# Minibinder design against coatomer subunit delta

The target was coatomer subunit delta from Dikarya.

Target sequence: MVVLAASICTKGGKPVISRQFREMPRSRIDRLLTSFPKLIPANSQHTSIEAQDVCYVYQLLEDLYILLITNKGSNILQDIDTLHLFVS

Starting binder: MEDEILEVFALAFLALAVKAIKAALKSKNPKKALKKIKKAFKKFFKYIKKNNKNFEAFDDEETFFEYLEEEEERKEKEEEEKN

Predicted structure:
Amino acid sequence: MVVLAASICTKGGKPVISRQFREMPRSRIDRLLTSFPKLIPANSQHTSIEAQDVCYVYQLLEDLYILLITNKGSNILQDIDTLHLFVS
Amino acid sequence: MEDEILEVFALAFLALAVKAIKAALKSKNPKKALKKIKKAFKKFFKYIKKNNKNFEAFDDEETFFEYLEEEEERKEKEEEEKN
Repeated sequence: MVVLAASICTKGGKPVISRQFREMPRSRIDRLLTSFPKLIPANSQHTSIEAQDVCYVYQLLEDLYILLITNKGSNILQDIDTLHLFVS
Repeated sequence: MEDEILEVFALAFLALAVKAIKAALKSKNPKKALKKIKKAFKKFFKYIKKNNKNFEAFDDEETFFEYLEEEEERKEKEEEEKN
């Protein structure tokens, strides 16, 4: 599991607080964060999305998403369970 | 091994953020709770920044807490309107 970044964003897709944990261009972080809300399917029950280069692991808490961005091929089930516990 | 530490840092960041969100929406004294959590955020980010050169500390912490204070005020106003 390689964590790239973590973020809290609104349902409208505006990041409210974000932190980068791996080296990457700021433009890539900004693109990853702005792309996330566009990928969420309507009425989805899933809490993860596999994109081309990364995985988004997220949970909804009130009107905010708590979001973890990881490299693909990682064991994300633990992160899904952990985020679910956070919001419970 | 270094990757495991970064995962711990990321999850700790999200845990603090969730705690702040819950304090703003559910605490009997949200201003006091948010003040304590804001201090914890500052200490936590300072520590990680010293130990992880790739950690990007955006100047968005104040924006996050301002957002939470606005959500607290909005919820309080909605409860008054329902009464």

Every structure and binding outcome here was computed, and none came from an experiment.

## Helix 1 and the target's hydrophobic face

Trial 1, K22R/E71M, was predicted to improve binding. The binder's Lys22 had hydrogen-bonded to the backbone of target Phe86 and Ser88. Arginine, with more donor groups, kept those bonds and added one to the backbone of target Val87. On helix 3, Met71 rested against target Leu64, where glutamate had found no lasting partner. Either mutation could have supplied the gain, and both entered the template, the best design so far and the basis of each new trial.

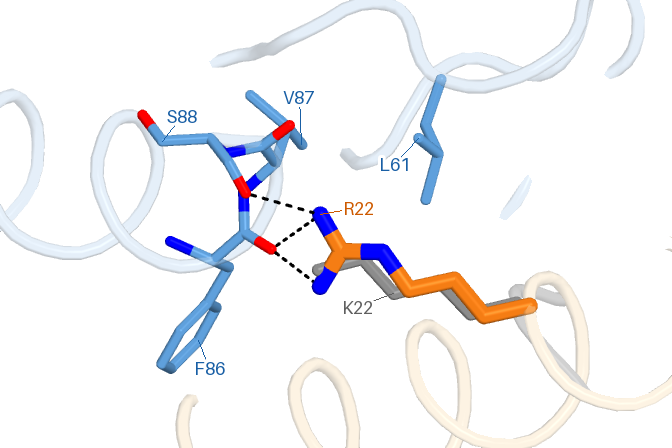
K22R, with the old side chain in gray, the new one in orange, and target Leu61, Phe86, Val87 and Ser88 in blue. Dashes in these pictures mark polar contacts in a single prediction; the description keeps to bonds found in a majority of the models.

In trial 2, F9Y/I21L came out behind in the prediction and was dropped. The binder's Tyr9 met target Phe21 just as phenylalanine had. Its Ile21, however, had touched target Leu61, Glu62 and Leu64, whereas leucine reached only Leu64. Since these side chains are the same size, the position of the branch may have mattered.

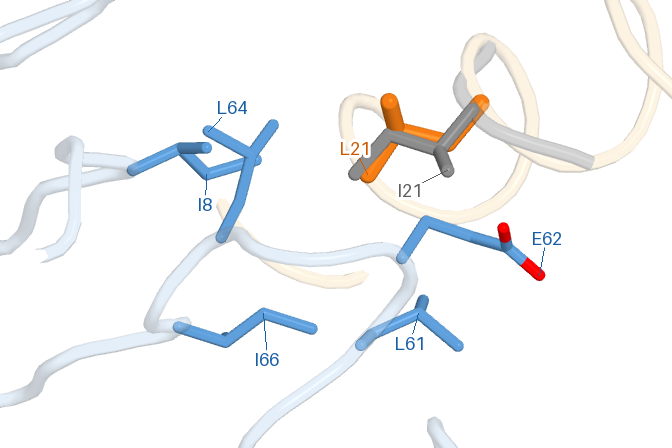
I21L beside target Ile8, Leu61, Glu62, Leu64 and Ile66.

L14S/D60S, in trial 3, was predicted to impair binding severely. The binder's Leu14 had sat among target Ala6, Ile66, Leu68, Leu83 and Phe86, while its Asp60 only grazed target Arg19. The mutant could not be placed reliably on the target. A small, polar serine in that hydrophobic hollow was the likelier cause, although the mutations were not tested separately.

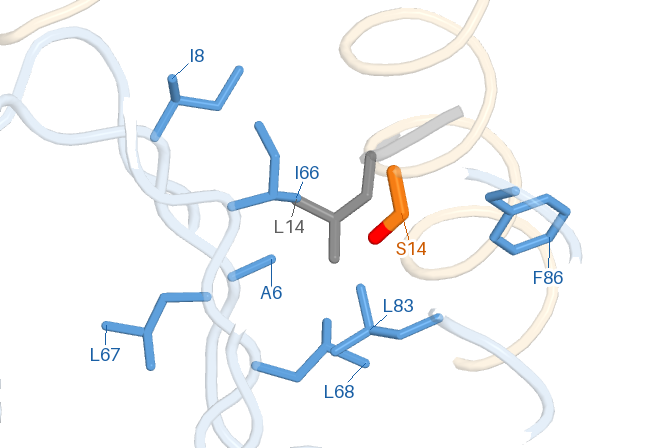
L14S among target Ala6, Ile66, Leu68, Leu83 and Phe86.

Trial 4, E7H/L11F, left predicted binding about the same and was not adopted. The binder's Glu7 had lain close to the like charge of target Asp79, and histidine formed a hydrogen bond there instead. Binder Phe11 kept leucine's contacts with target Thr82 and Phe86 and extended to Leu68, Asp79 and Leu83. The contacts did not explain why these apparent gains brought no advantage.

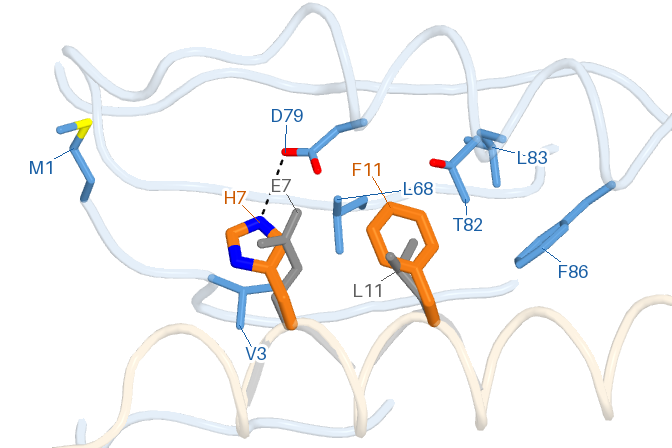
E7H/L11F with target Val3, Leu68, Asp79, Thr82 and Phe86.

With A10G/L68I, trial 5 fell far behind in the prediction. The binder's Ala10 had lain against target Phe21, whereas its own Leu68 scarcely reached target Leu64. No dependable complex emerged for the mutant. Glycine removes the contacting methyl group and tends to destabilize helices, which made A10G the stronger suspect.

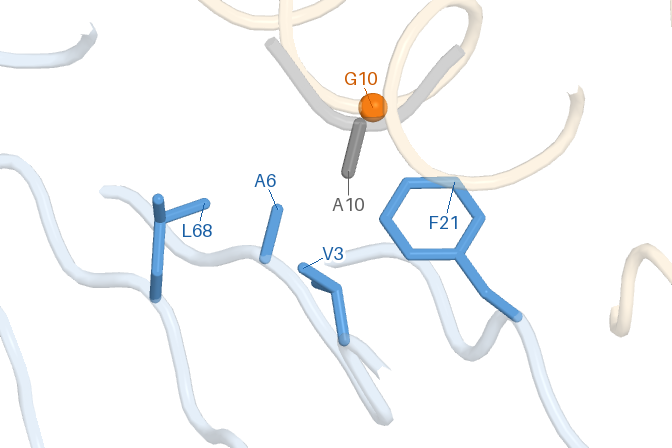
A10G near target Val3, Ala6, Phe21 and Leu68.

The prediction for trial 6, E7L/V18Y, was impaired binding. Binder Leu7 touched target Met1 and Val3 and removed the charge conflict with target Asp79. Binder Val18 had fitted between target Leu61, Ile66 and Phe86. Tyrosine added a hydrogen bond to the Leu61 backbone, but both it and the binder's Leu14 lost touch with Phe86, suggesting that the ring disturbed how the helix sat.

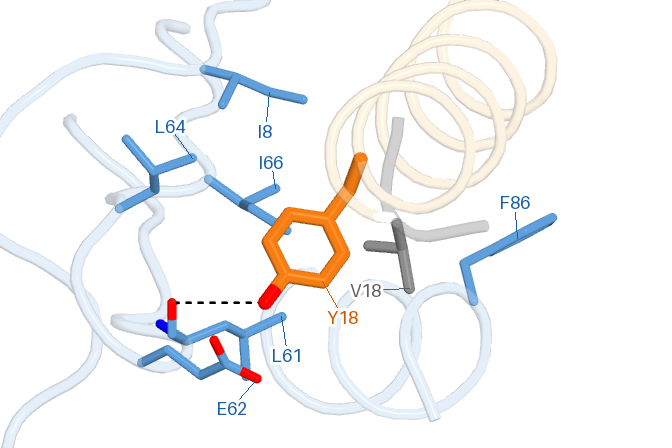
V18Y beside target Leu61, Ile66 and Phe86.

Trial 7, L11F/E61W, came out behind the template in the prediction. The binder's Glu61 had formed a salt bridge with target Arg19, which tryptophan merely brushed. Binder Phe11 added a contact with target Leu68, while binder Leu14 lost target Phe86. Because L11F had been tolerated alongside E7H, suspicion fell on the missing charge, though E7H might have masked a cost of the phenylalanine.

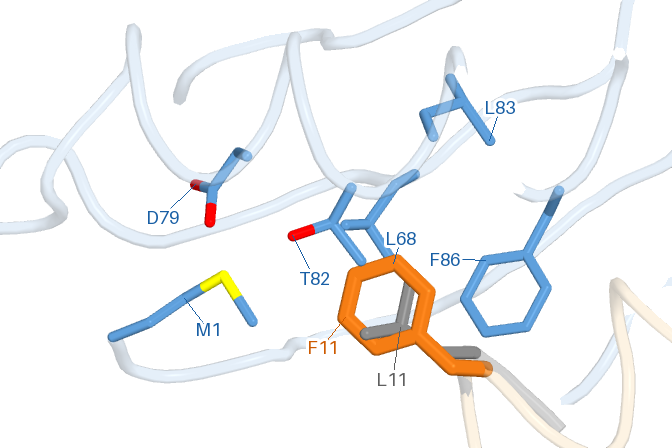
L11F with target Leu68, Thr82, Leu83 and Phe86.

In trial 8, A17Y/I21V was predicted to impair binding greatly. Binder Ala17 had faced target Ile8, and binder Ile21 had covered target Leu61, Glu62 and Leu64. Tyrosine may have been too large for the alanine's space, or valine too short to replace isoleucine, but the mutant's placement was too uncertain to tell.

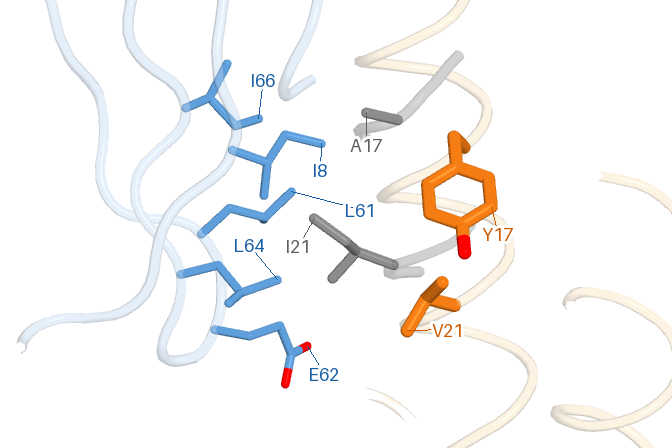
A17Y/I21V near target Ile8, Leu61, Glu62 and Leu64.

A10D/L11M put trial 9 far behind in the prediction. In the template, Ala10 touched target Phe21, and Leu11 touched target Thr82 and Phe86. The mutant had no trustworthy binding mode. Burying a carboxylate beside an aromatic ring is usually costly, and with trial 5 this suggested a preference for alanine at position 10, although neither trial isolated it.

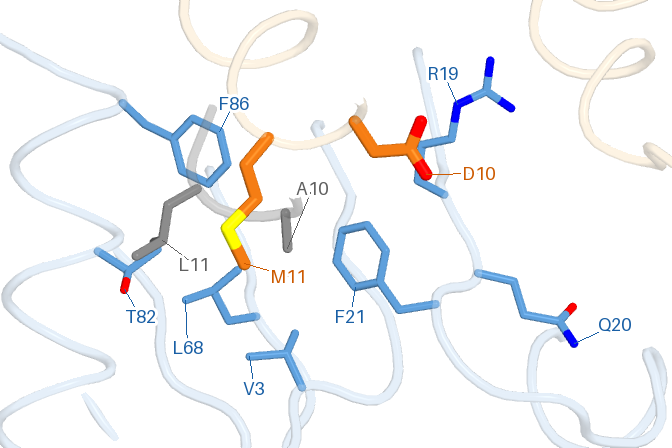
A10D/L11M with target Phe21, Leu68, Thr82 and Phe86.

Trial 10, V18M/M71R, was predicted to impair binding. Binder Met18 kept valine's partners and also reached target Leu83 and Val87, yet target Phe86 lost its contact with binder Leu14 and its hydrogen bond from binder Arg22. On helix 3, Arg71 exchanged methionine's packing against target Leu64 for a salt bridge with target Asp63. The new interactions apparently did not repay those they displaced.

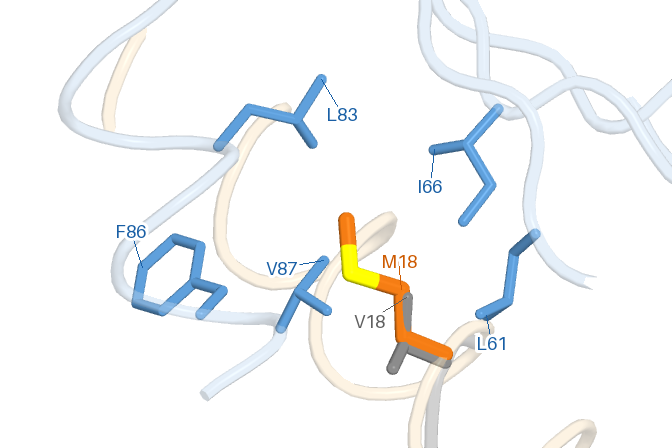
V18M among target Leu61, Ile66, Leu83, Phe86 and Val87.

## The binder's long loop and the helices around it

In trial 11, F58L/Y67S came out far behind in the prediction. The loop's Phe58 had touched target Ser18, Gln20, Arg26 and Ile29, and leucine no longer reached Arg26. Binder Tyr67 had spanned target Thr10, Val16 and Leu64, of which serine retained only Val16. Each mutation removed an aromatic ring, so lost coverage at either site could have been responsible.

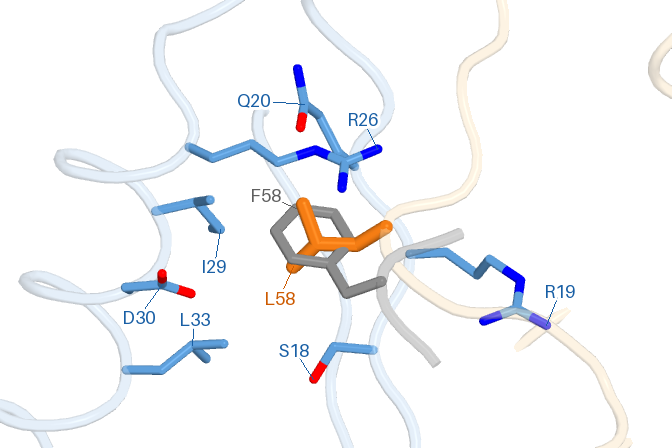
F58L beside target Ser18, Gln20, Arg26 and Ile29.

Trial 12, F45D/A57D, came out ahead in the prediction and became the template. On helix 2, Phe45 had leaned on target Ile17 and Arg19, and aspartate instead formed a salt bridge with Arg19. Binder Asp57 kept alanine's contact with that arginine and added a hydrogen bond through its own backbone. Meanwhile, binder Phe41 picked up target Ile17, and binder Glu61 gave up its bridge to Arg19. The arginine may have been better served by its new acidic neighbours, though neither mutation could be credited alone.

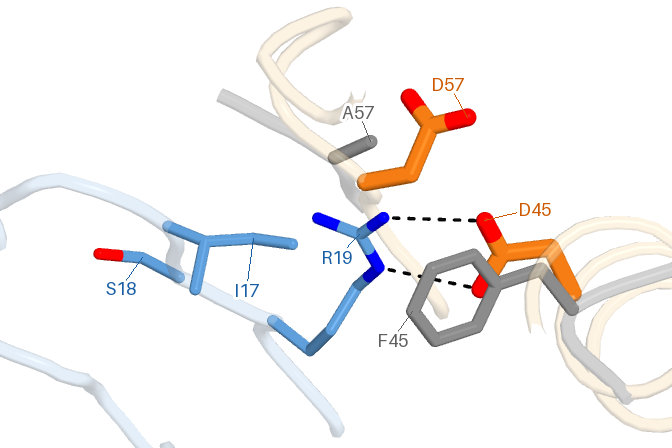
F45D/A57D with target Ile17, Ser18 and Arg19.

D3Y/V18L, in trial 13, was predicted to impair binding heavily. Binder Tyr3 stayed against target Met1 and Val2 but could not replace aspartate's salt bridge with target Arg22. Binder Leu18 gained target Ile8 and lost Phe86, which also parted from the binder's Leu14 and Arg22. Every larger replacement for Val18 had thus coincided with Leu14 losing Phe86, which pointed to crowding, perhaps compounded here by the broken salt bridge.

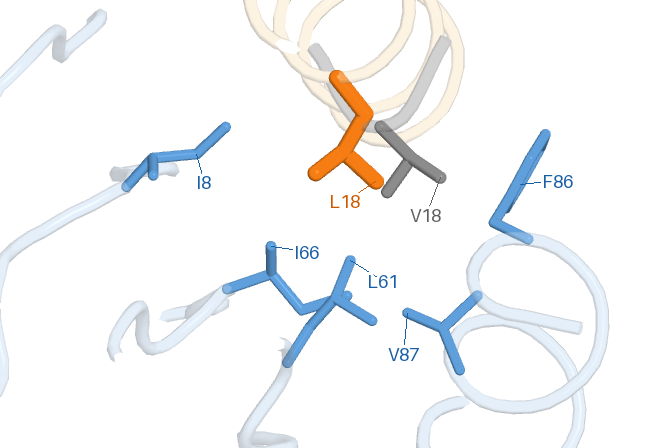
V18L among target Ile8, Leu61, Ile66 and Phe86.

Trial 14, F41N/N54D, finished about level in the prediction, and the template stood. Binder Asn41 only skimmed target Ile17, where phenylalanine had packed. Binder Asp54 remained against target Arg22 and Glu23, now with a like charge near the latter. A new backbone hydrogen bond between binder Asp60 and target Val16 may have offset these costs, or they may simply have been small.

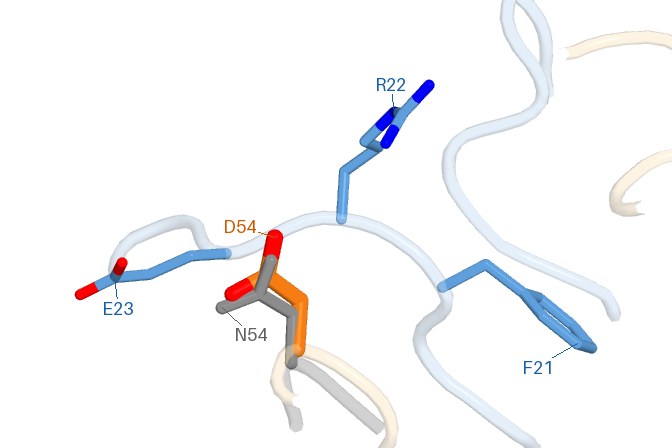
N54D near target Phe21, Arg22 and Glu23.

For F41M/N52V in trial 15, predicted binding was essentially unchanged, and neither mutation was kept. Binder Met41 preserved the contact with target Ile17, while binder Val52 lost asparagine's hydrogen bond to the backbone of target Phe21. Neither that bond nor a ring at position 41 appeared essential.

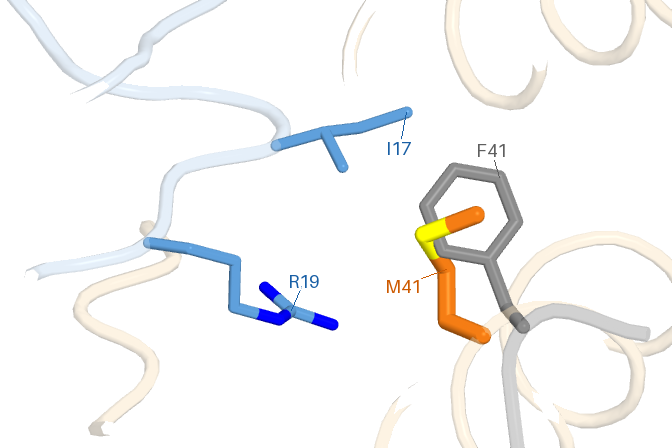
F41M beside target Ile17 and Arg19.

## From the loop into helix 3

Trial 16, D57E/D59N, was predicted to improve binding, and both mutations joined the template. Binder Glu57 stayed against target Arg19 but lost the backbone hydrogen bond. Binder Asp59 had made no consistent contact, whereas asparagine lay against target Val16 and Ile17 and hydrogen-bonded to target Arg19 and the Ser18 backbone. A neutral amide can both donate and accept hydrogen bonds, which plausibly suited this target strand, although D59N was not tested alone.

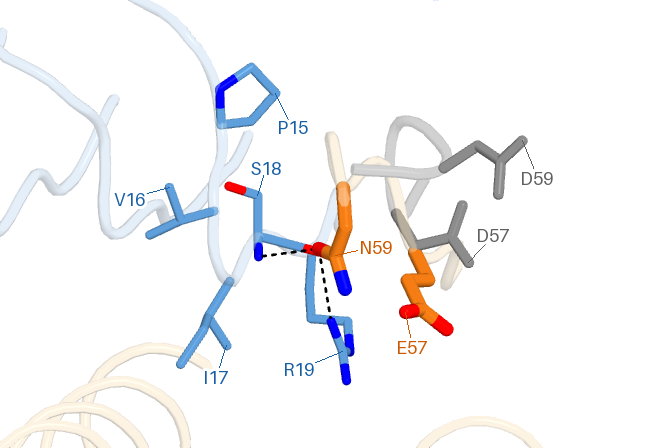
D57E/D59N with target Val16, Ile17, Ser18 and Arg19, the old binder superimposed on the new pose.

In trial 17, E2I/Y67K landed far behind in the prediction and was discarded. Binder position 2 had no stable target partner before or after. Binder Tyr67 had rested on target Leu64 and hydrogen-bonded to the backbone of target Glu62, while lysine made only glancing contacts. Together with trial 11, this suggested that the tyrosine helped hold helix 3 against the target.

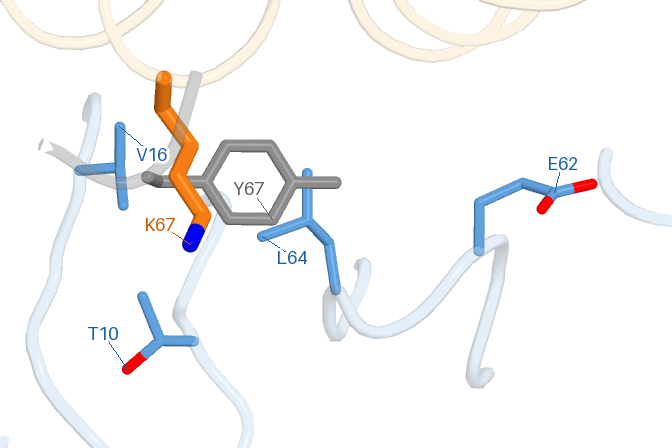
Y67K near target Thr10, Val16, Glu62 and Leu64.

## The interface as a whole

The best design came from trial 16 and differed from the start by K22R/F45D/A57E/D59N/E71M. It came out far ahead of the starting binder in the prediction, with a confidently modelled interface.

Final binder: MEDEILEVFALAFLALAVKAIRAALKSKNPKKALKKIKKAFKKFDKYIKKNNKNFEEFNDEETFFEYLEEMEERKEKEEEEKN

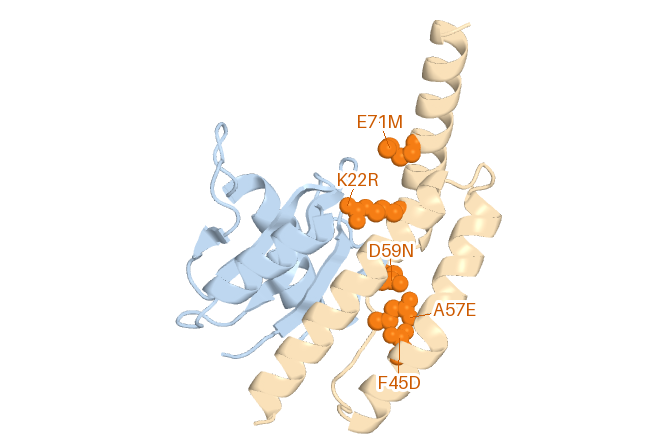
The final complex, with the target in pale blue, the binder in pale orange and side chains that differ from the start as orange spheres.

Because mutations came in pairs, preferences at single positions remained inferences. On binder helix 1, the predictions favored a closely fitted nonpolar face: small alanines at 10 and 17 opposite target Phe21 and Ile8, Leu14 and Val18 against target Ile66 and Phe86, and Ile21 beside target Leu64. Charged binder residues flanked this face, with Asp3 pairing with target Arg22 and an arginine at 22 bonding to the target backbone from Phe86 to Ser88.

Along the target strand from Val16 to Gln20, the predictions favored polar partners, namely an acid at binder position 45 for target Arg19 and an amide at 59, alongside the aromatic Phe58. On binder helix 3, they favored tyrosine at 67 and possibly methionine at 71, while positions 41, 52 and 54 seemed tolerant. The binder changes to avoid were glycine or a charge at 10, a small polar residue at 14, extra bulk at 17 or 18, and removal of the rings at 58 and 67. Above all, the predictions favored keeping binder Leu14 seated against target Phe86 over adding contacts around it.